Client: The target is the mitochondrial import inner membrane translocase subunit TIM50, from a eukaryote.
Target sequence: MKGRKCLVLDLDETLVHSSFKILHQADFTIPVEIEGNYHNVYVIKRPGVDQFMKRVGELYEVVVFTASVSKGNYVKDLSQVGRDLKDTIIIDNSPTSYIFHPQHAVPISSWFSDAHDNELLDLIPVLEDLAGSNVQDVSLVLDVTL
Starting minibinder, 73 residues: MEIEFPGFRVISDSEGVKSVEELLKLLAELLPWISLIPDPTEEEREELRKKVKEFVKEVYEEIKRREEEERRR

Here is the predicted structure of the unmutated complex.
């Protein structure tokens, strides 16, 4: 992973939609047991997520942040990545997650179930360009275009 | 918790989790990543499952410890 830029990804409403309530179109379910109490997490994949994850895994060091309900959008989470900000991109459907570093964000809409969504696949060419060694500071490219 | 695979890192922070309901919400945001990681070995998937189980156990025990302290005050 040395020499690769860092891509910070959020999960819910960005790459999938998950719920403890039954989702009739769920792609899979995950059983959860905490001390004898059983729950199911129902998950729907945003269109193109598997292709997206494969491609960005070839181009970037992918970092997944999951945060508790009380901590979800703090800029401190990026400092825990341990990489130079000029080499760090964040994709998150919530602008509050990147409020202090909007020039490092690629915005994406919140996704819940639209089967015709193409936003992830449309991001692949952008992320391919940003991964190039000729891009020395991602914020300079993102600031001009966003 | 931090788990590292080739090309992929998972960072999960439990500091604000104070109840079983909040723990379940964190799991709903963490567990689908096991299915989304591209091309892991089955050994890598099982290691992630194991680490998630240990993480959940530790957070649950801390929640119960805090609840017992509040009853004593």
């Amino acid at each position: 992973m040395k020499g690769r830029k860092c891509l910070v990804l959020d999960l819910d409403e960005t790459l999938v939609h998950s719920s403890f309530k039954i989702l009739h179109q769920a792609d899979f379910t995950i059983p959860v047991e905490i001390e004898g109490n059983y729950h199911n997490v129902y998950v729907i994949k945003r269109p193109g997520v598997d292709q997206f994850m494969k491609r960005v895994g070839e181009l970037y060091e992918v970092v997944v942040f999951t945060a508790s309900v009380s901590k979800g959008n703090y800029v401190k989470d990026l400092s825990q990545v341990g990489r130079d900000l000029k080499d760090t991109i964040i994709i998150d459907n919530s602008p509050t997650s990147y409020i202090f570093h909007p020039q490092h964000a690629v915005p994406i809409s919140s996704w819940f179930s639209d089967a015709h969504d193409n936003e992830l696949l449309d991001l692949i060419p952008v992320l391919e360009d940003l991964a190039g060694s000729n891009v020395q500071d991602v914020s300079l490219v993102l600031d001009v275009t966003l | 918790m931090e788990i590292e695979f080739p090309g992929f890192r998972v960072i999960s922070d439990s500091e604000g989790v104070k109840s079983v309901e909040e723990l379940l919400k964190l799991l709903a945001e963490l567990l689908p990543w096991i299915s989304l990681i591209p091309d892991p070995t089955e050994e890598e998937r099982e290691e992630l499952r194991k680490k998630v189980k240990e993480f959940v156990k530790e957070v649950y025990e801390e929640i119960k410890r805090r609840e017992e302290e509040e009853r004593r005050r």
All structures and binding effects discussed here are computed from structure-based predictions; none is measured. The first mutation is L36E. Leu36 sits in the binder's helix 1, against the target's Val49. Would the L36E variant bind the target weaker than the baseline, or stronger?

Consultant: Weaker, most likely, and by a wide margin, so the baseline stays. The prediction no longer settles on a trustworthy arrangement, so Glu36 has no contacts worth reading. The likely reason is that a charged side chain replaces a greasy one at a nonpolar spot.

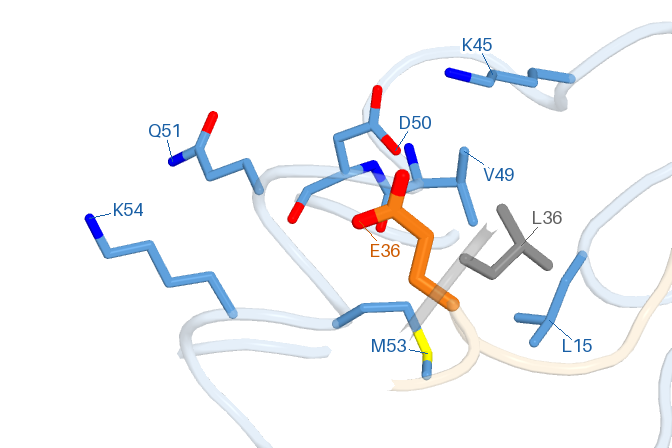
L36E on the binder, laid onto the earlier design's pose, with the old side chain gray, the new one orange and the target's Leu15, Lys45, Val49, Asp50, Gln51, Met53 and Lys54 blue. Only one of the repeated predictions is pictured each time, with dashes for its possible hydrogen bonds; the text goes by what most predictions agree on, which may be fewer bonds.

Client: Next come V17T, L23M, L27R and P38V together. Val17, in a loop, only brushes the target's Ser68. In helix 1, Leu23 lies against Ile34, while Leu27 just grazes Val32 and Ile34. Pro38, in the loop after that helix, rests on Met53 and Lys54. Good idea or bad idea for binding?

Consultant: Bad idea; predicted binding drops sharply, and the baseline is unchanged. The modelled complex is too uncertain to show what the new residues touch. L27R may hurt by placing a positive charge near greasy Val32 and Ile34, but the round doesn't separate it from the other three.

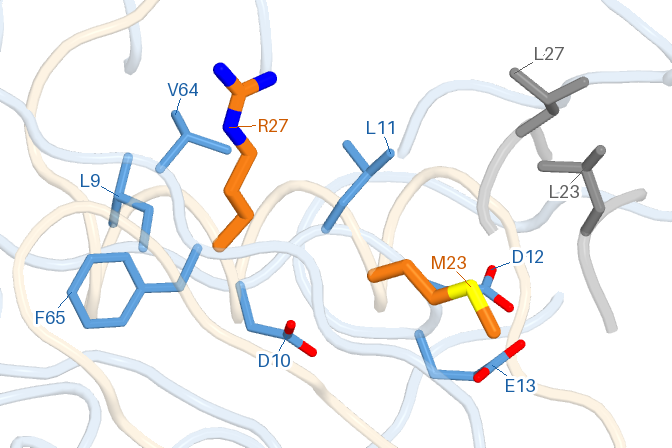
L27R and L23M on the binder, laid onto the earlier design's pose, near the target's Leu9, Asp10, Leu11, Asp12, Glu13, Val64 and Phe65.

Client: Now E15S, E22D, L24Y and W33F. Glu15, in a loop, forms a salt bridge with the target's Lys71. The other three are in helix 1: Glu22 has no lasting contact, Leu24 lies against Phe20, Ile34 and His39, and Trp33 covers Leu9, Leu11, Leu15, Met53 and Val64. Does this set compromise binding relative to the baseline?

Consultant: No, it roughly matches it in the predictions, so nothing is carried forward. Ser15 gives up the salt bridge, and Phe33 keeps only Leu11 and Val64. In return, Asp22 meets Ser70, and Tyr24 adds Val32 and a hydrogen bond to His39. Gains and losses may cancel, though the round can't say which mutation does what.

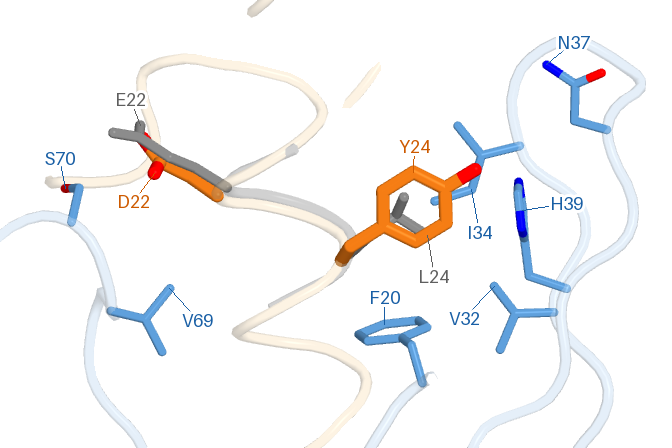
L24Y and E22D on the binder, with the target's Phe20, Val32, Ile34, Asn37, His39, Val69 and Ser70.

Client: A28L is a single mutation in helix 1. Ala28 is small and sits against the target's Phe20 and Val41. Could A28L cost the binder some of its grip on the target?

Consultant: No, the predicted grip stays about as before, and so does the baseline. Leu28 keeps both neighbors and adds Ser18 and Ser19. Elsewhere, Leu31 reaches Val32 and the backbone of Ser35 hydrogen-bonds to Lys45, but Asp13 loses its backbone pairing with Thr66 and Pro32 leaves Ile30. The larger side chain finds more surface, perhaps offset by those losses.

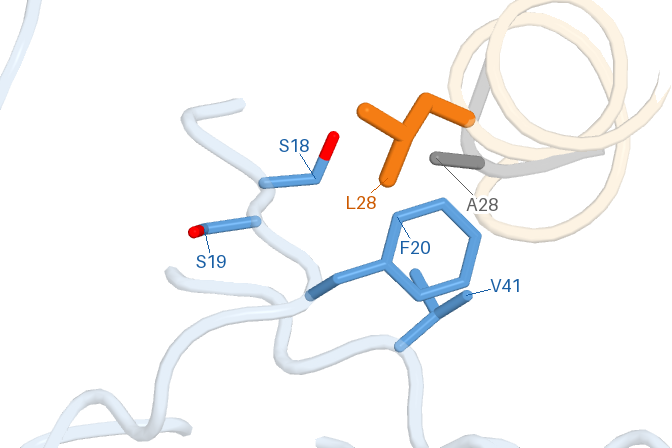
A28L on the binder, with the target's Ser18, Ser19, Phe20 and Val41.

Client: The next group is E15P, L23Y, L30F and Y60R. Glu15 holds its salt bridge with Lys71, Leu23 lies on Ile34, and Leu30, also in helix 1, grazes Thr66. Tyr60, in helix 2, sits against the target's Ile34 and Glu35. Tell me whether this variant gains or loses affinity for the target.

Consultant: It loses affinity, by a large predicted amount, and the baseline holds. No reliable arrangement emerges, so the new contacts are unknown. Giving up the charge at Glu15 is unlikely to explain it alone, since E15S did so in a group that held steady; the cause among the four stays open.

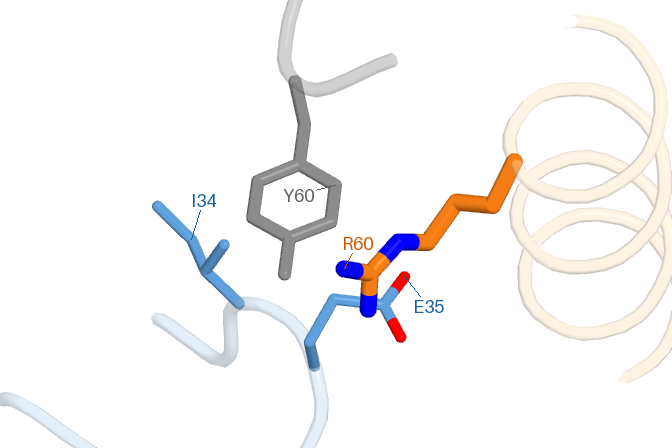
Y60R on the binder, laid onto the earlier design's pose, with the target's Ile34 and Glu35.

Client: P32I changes a proline within helix 1. Pro32 touches the target's Leu11, Phe28, Ile30 and Val43. What consequence does P32I have for binding?

Consultant: Binding becomes much stronger in the prediction, and P32I joins the baseline. Yet Ile32 keeps Leu11, Ile30 and Val43 while losing Phe28. Nearby, Leu24 gains Val32 and Glu29 gains Thr66, whereas Asp13's backbone pairing with Thr66 and Ala28's contact with Phe20 disappear. These contacts don't account for so large a gain. One inference is that isoleucine suits the helix better, because proline lacks the backbone hydrogen that helices use for bonding.

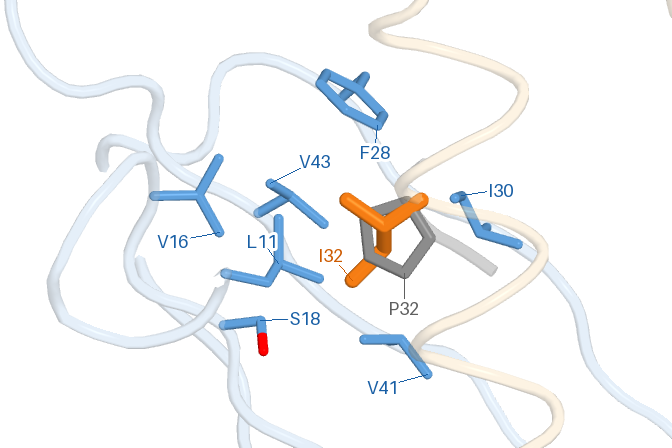
P32I on the binder, with the target's Leu11, Val16, Ser18, Phe28, Ile30, Val41 and Val43.

Client: With Ile32 in place, W33F is tried alone. Trp33 now covers the target's Leu9, Asp10, Leu11, Leu15, Met53 and Val64. Would this variant bind weaker than the baseline, or stronger?

Consultant: Probably neither; the two are predicted to be roughly equal, and Trp33 stays. Phe33 touches only Leu11 and Val64, and Ile32 lets go of Leu11, while Leu36 picks up Leu15. The smaller ring covers less, but a greasy aromatic here still seems to be enough.

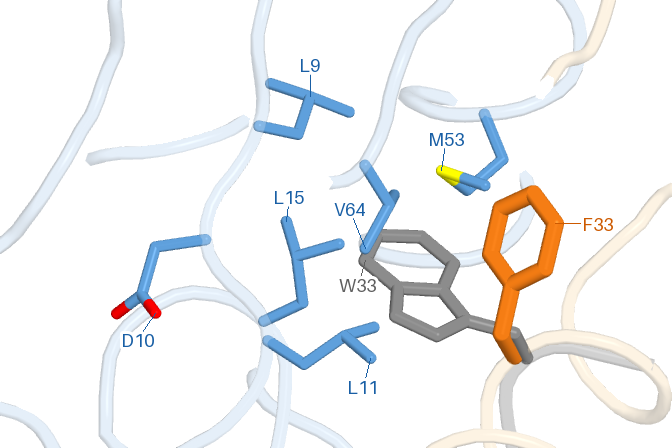
W33F on the binder, with the target's Leu9, Asp10, Leu11, Leu15, Met53 and Val64.

Client: E4R reverses a charge in the binder's strand 1. In the current baseline, Glu4 makes no lasting contact with the target. Good idea or bad idea for binding?

Consultant: Neither, really. Predicted binding holds steady and the baseline is kept. Arg4 ends up near the target's Lys2, which carries the same charge, so no attraction is gained there. Glu4 had little contact to lose in the first place.

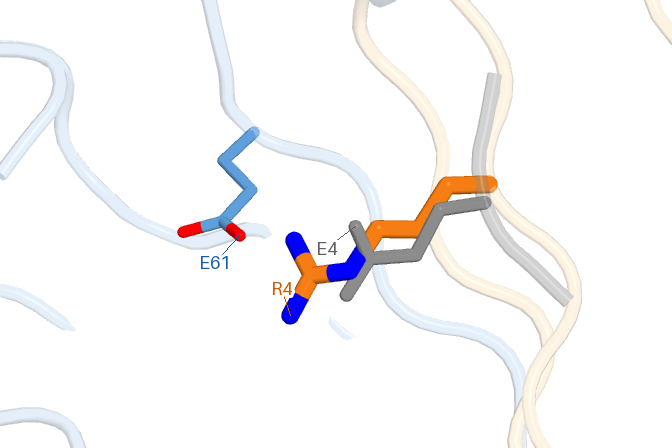
E4R on the binder, with the target's Glu61.

Client: I11F, L24F, L26Q and I32A arrive together. Ile11, in strand 2, pairs its backbone with Val64 and Thr66 and rests on Val63 and Phe65. In helix 1, Leu24 covers Phe20, Val32, Ile34 and His39, Leu26 meets Thr66, and Ile32 sits on Leu11, Ile30 and Val43. Does the group compromise binding relative to the baseline?

Consultant: Yes, it compromises it badly in the predictions, so none is kept. Phe11 keeps the backbone pairing and Phe65 but trades Val63 for Gln80. Phe24 keeps its neighbors, Gln26 only skims Thr66, Ala67 and Ser68, and Ala32 retains just Val43. Lost greasy surface at position 32 may contribute, but four mutations share the blame.

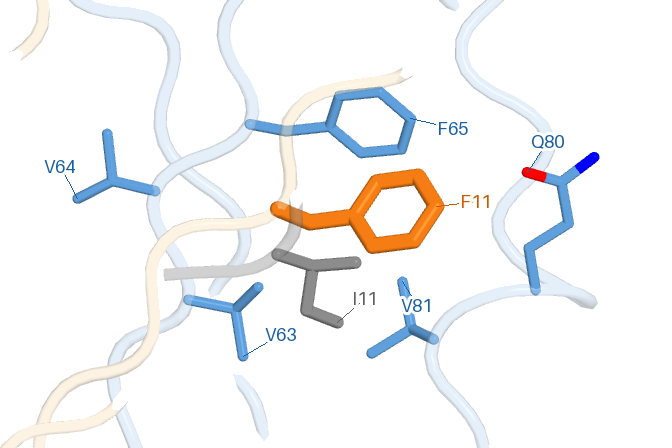
I11F on the binder, with the target's Val63, Val64, Phe65, Gln80 and Val81.

Client: E29T is next, in helix 1. Glu29 lies against the target's Leu11 and Thr66. Could it cost the binder some of its grip?

Consultant: No, the predicted grip stays about as before, and the baseline keeps Glu29. Thr29 is shorter and only skims Leu11, Asp12 and Thr66. That suggests the glutamate's contacts contribute little to binding.

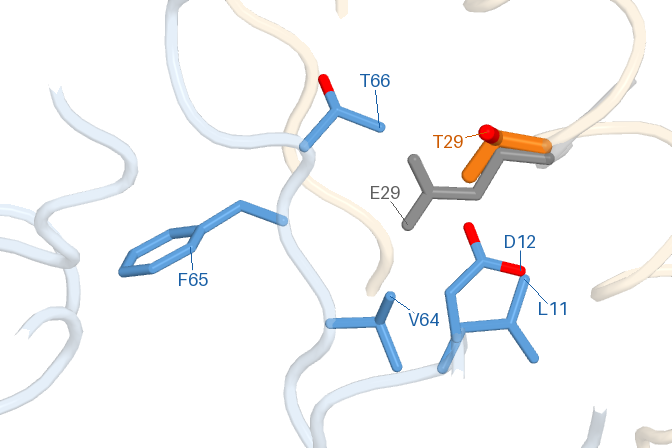
E29T on the binder, with the target's Leu11, Asp12, Val64, Phe65 and Thr66.

Client: Now D13N, L23I, L36Y and P38M. Asp13, at the end of strand 2, grazes the target's Thr66 and Ser68. Leu23 lies on Ile34, Leu36 now sits against Val16, and Pro38 rests on Met53 and Lys54. Tell me whether the variant gains or loses affinity.

Consultant: It loses affinity, a plain predicted drop, and the baseline stands. Asn13 settles on Ser68, Ile23 only grazes Ile34, and Tyr36 swaps Val16 for Phe28 and Ile30. Met38 has no lasting contact, and Phe8 separates from Met53. Less cover over Met53 may be part of the cause, but no single mutation can be blamed.

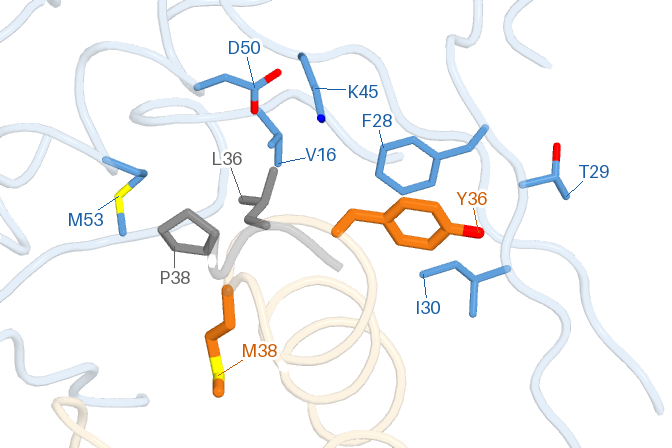
L36Y and P38M on the binder, with the target's Val16, Phe28, Thr29, Ile30, Lys45, Asp50 and Met53.

Client: W33Y returns to the helix 1 tryptophan and its neighbors Leu9, Asp10, Leu11, Leu15, Met53 and Val64. What consequence does it have for binding?

Consultant: None to speak of; binding is predicted to be about unchanged, and Trp33 remains. Tyr33 keeps Leu11, Met53 and Val64. Ile11 gains Val81 and Leu36 gains Leu15, while Glu29 loses Thr66. As with phenylalanine, a smaller aromatic ring appears to be tolerated.

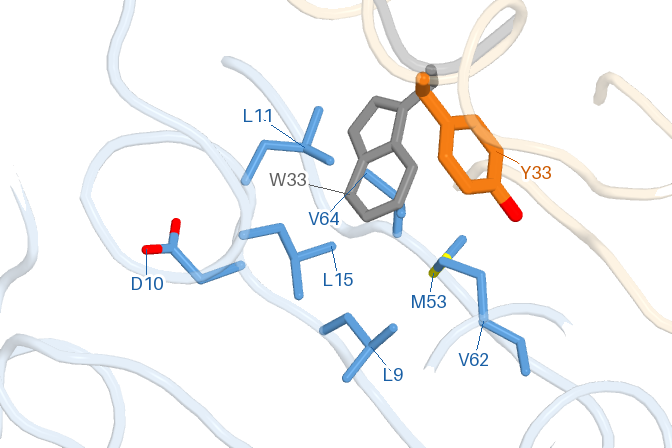
W33Y on the binder, with the target's Leu9, Asp10, Leu11, Leu15, Met53, Val62 and Val64.

Client: G7I, F8E, V17M and I32L form the next group. Gly7, in a loop, pairs its backbone with the target's Val62. Phe8, in strand 2, covers Met53, Gly57 and Val62. Val17 has no lasting contact, and Ile32 sits on Leu11, Ile30 and Val43. Would this variant bind weaker than the baseline, or stronger?

Consultant: Weaker, most likely, and by a large margin; the baseline stays. The model finds no dependable placement, so the new contacts can't be described. F8E is a plausible contributor, since it puts a charge where a greasy ring covered Met53 and Val62, but it is not tested alone.

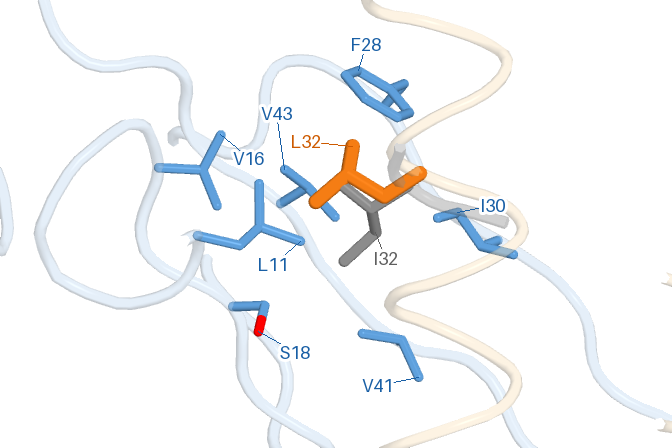
I32L on the binder, with the target's Leu11, Val16, Ser18, Phe28, Ile30, Val41 and Val43.

Client: L26Q is now tried by itself. Leu26, in helix 1, rests against the target's Thr66. Good idea or bad idea for binding?

Consultant: Neither. Predicted binding holds about steady, and Leu26 is retained. Gln26 makes a hydrogen bond to Thr66, and Leu27 picks up Ile34. A polar side chain can plausibly replace a greasy one here because threonine can partner either.

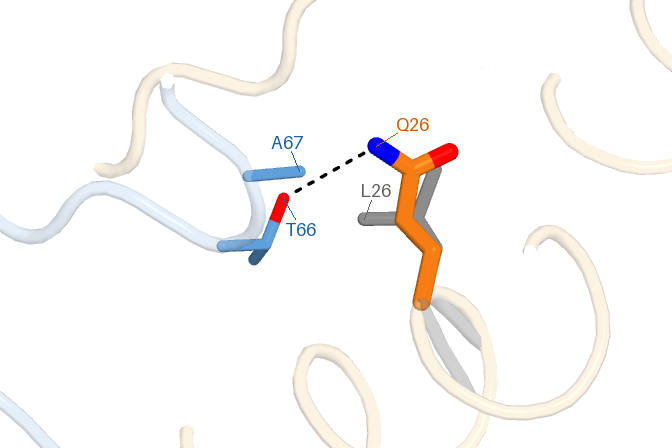
L26Q on the binder, with the target's Thr66 and Ala67.

Client: I3L, E4R, L24Y and R73Q come as a set. Ile3 and Glu4, in strand 1, and Arg73, in the tail, all lack lasting contacts with the target. Leu24, in helix 1, covers Phe20, Val32, Ile34 and His39. Does the set compromise binding relative to the baseline?

Consultant: No, it's a plain improvement in the predictions, and all four mutations join the baseline. Positions 3, 4 and 73 still lack lasting contacts. Tyr24 keeps its neighbors, adds Glu33, and its side chain hydrogen-bonds to the backbone of Ile34 and Asn37. Leu27 also gains Ile34, and Asp39 forms a salt bridge with Lys54. Tyr24, both aromatic and polar, is the likeliest contributor, but the set doesn't prove it.

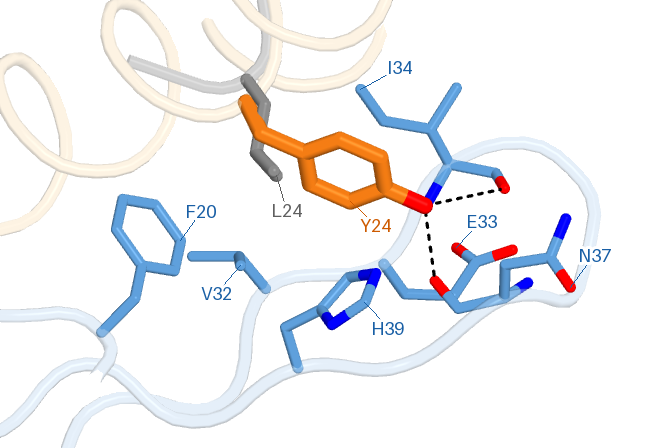
L24Y on the binder, with the target's Phe20, Val32, Glu33, Ile34, Asn37 and His39.

Client: On that new baseline come F8Y, S12A, L30M and F55Y. Phe8 covers Met53, Gly57 and Val62, Ser12, in strand 2, hydrogen-bonds to Thr66, and Leu30 rests on Thr66. Phe55, in helix 2, has no lasting contact. Could these cost the binder some of its grip?

Consultant: No, the predicted grip stays roughly as before, and the baseline is unchanged. Tyr8 keeps its greasy contacts and adds a hydrogen bond to the backbone of Met53. Ala12 loses its hydrogen bond and just grazes Thr66, Met30 still rests there, and Tyr55 stays out of contact. One hydrogen bond gained and one lost may balance.

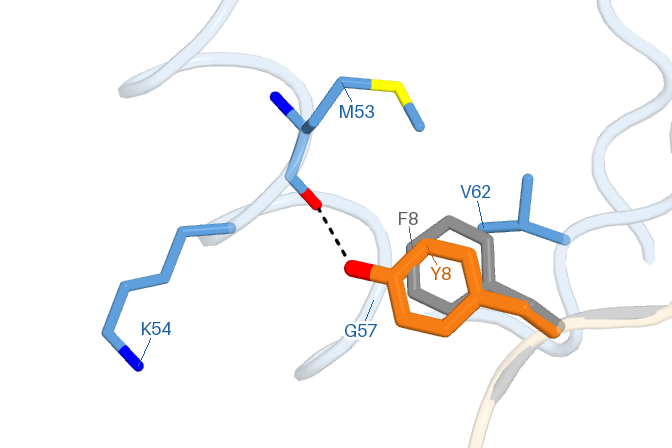
F8Y on the binder, with the target's Met53, Lys54, Gly57 and Val62.

Client: L30M is then tested alone, with Leu30 against the target's Thr66. Tell me whether it gains or loses affinity.

Consultant: Neither; affinity is predicted to be about unchanged, and Leu30 stays. Met30 keeps Thr66. Leu36 gains Leu15 and Met53, while Ile32 loses Val16 and Trp33 loses Leu9. The likely reason is that one greasy side chain replaces another of similar size.

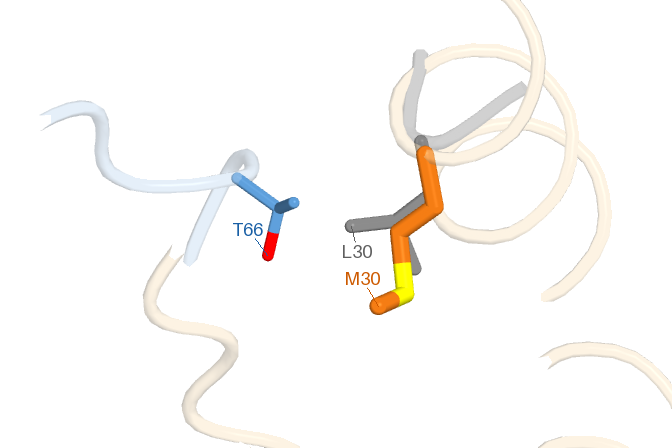
L30M on the binder, with the target's Thr66.

Client: S35F places a large aromatic residue in helix 1. Ser35 already touches the target's Phe28. What consequence does S35F have for binding?

Consultant: None; binding is predicted to be about the same, and the baseline keeps Ser35. Phe35 meets the same Phe28. The contacts don't explain why the added greasy surface brings no benefit.

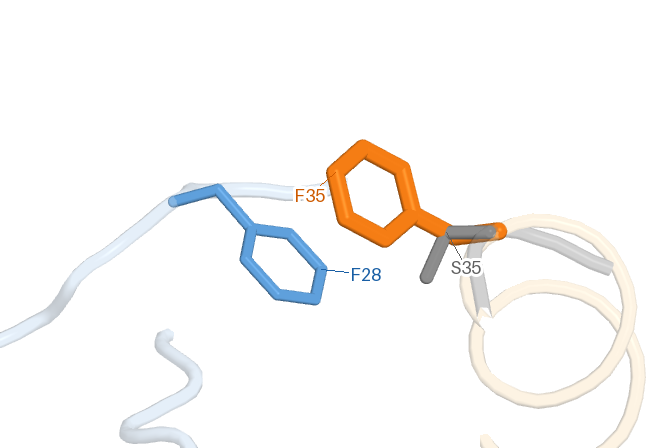
S35F on the binder, with the target's Phe28.

Client: Which design is the overall best, then?

Consultant: The one carrying P32I plus I3L, E4R, L24Y and R73Q. It is predicted to bind far better than the starting design.
Best design: MELRFPGFRVISDSEGVKSVEELYKLLAELLIWISLIPDPTEEEREELRKKVKEFVKEVYEEIKRREEEERRQ

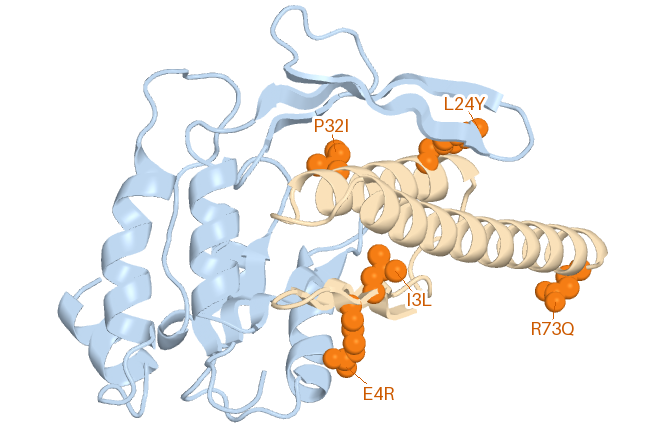
The whole final complex, with the target pale blue, the binder pale orange, and the side chains that differ from the start as orange spheres.

Client: What does this target want from a binder?

Consultant: The predictions favor two surfaces working together. In strand 2, residues 7, 9 and 11 pair their backbones with the target's Val62, Val64 and Thr66, and Arg9 adds a salt bridge with Glu61. Phe8 covers Met53 and Val62; tyrosine fits there in a group that holds steady, while glutamate appears in one that fails.

Helix 1 supplies the greasy face. Position 32 favors isoleucine over proline, the clearest single gain; alanine and leucine appear there only in losing groups, so their own effects are unknown. Position 33 accepts any of the three aromatics tried. Position 24 suits a tyrosine that can reach Phe20, Ile34 and His39 and also hydrogen-bond, although its benefit is never isolated. Position 36 needs a greasy side chain: glutamate alone is predicted to be very damaging, and tyrosine is unproven.

Positions 26, 28, 29, 30 and 35 tolerate the single swaps tried, so they offer room for other design needs. The main thing to avoid is charge against the greasy patches. Caution also suits changes at Leu23 and Pro38, which recur in losing groups without being tested alone.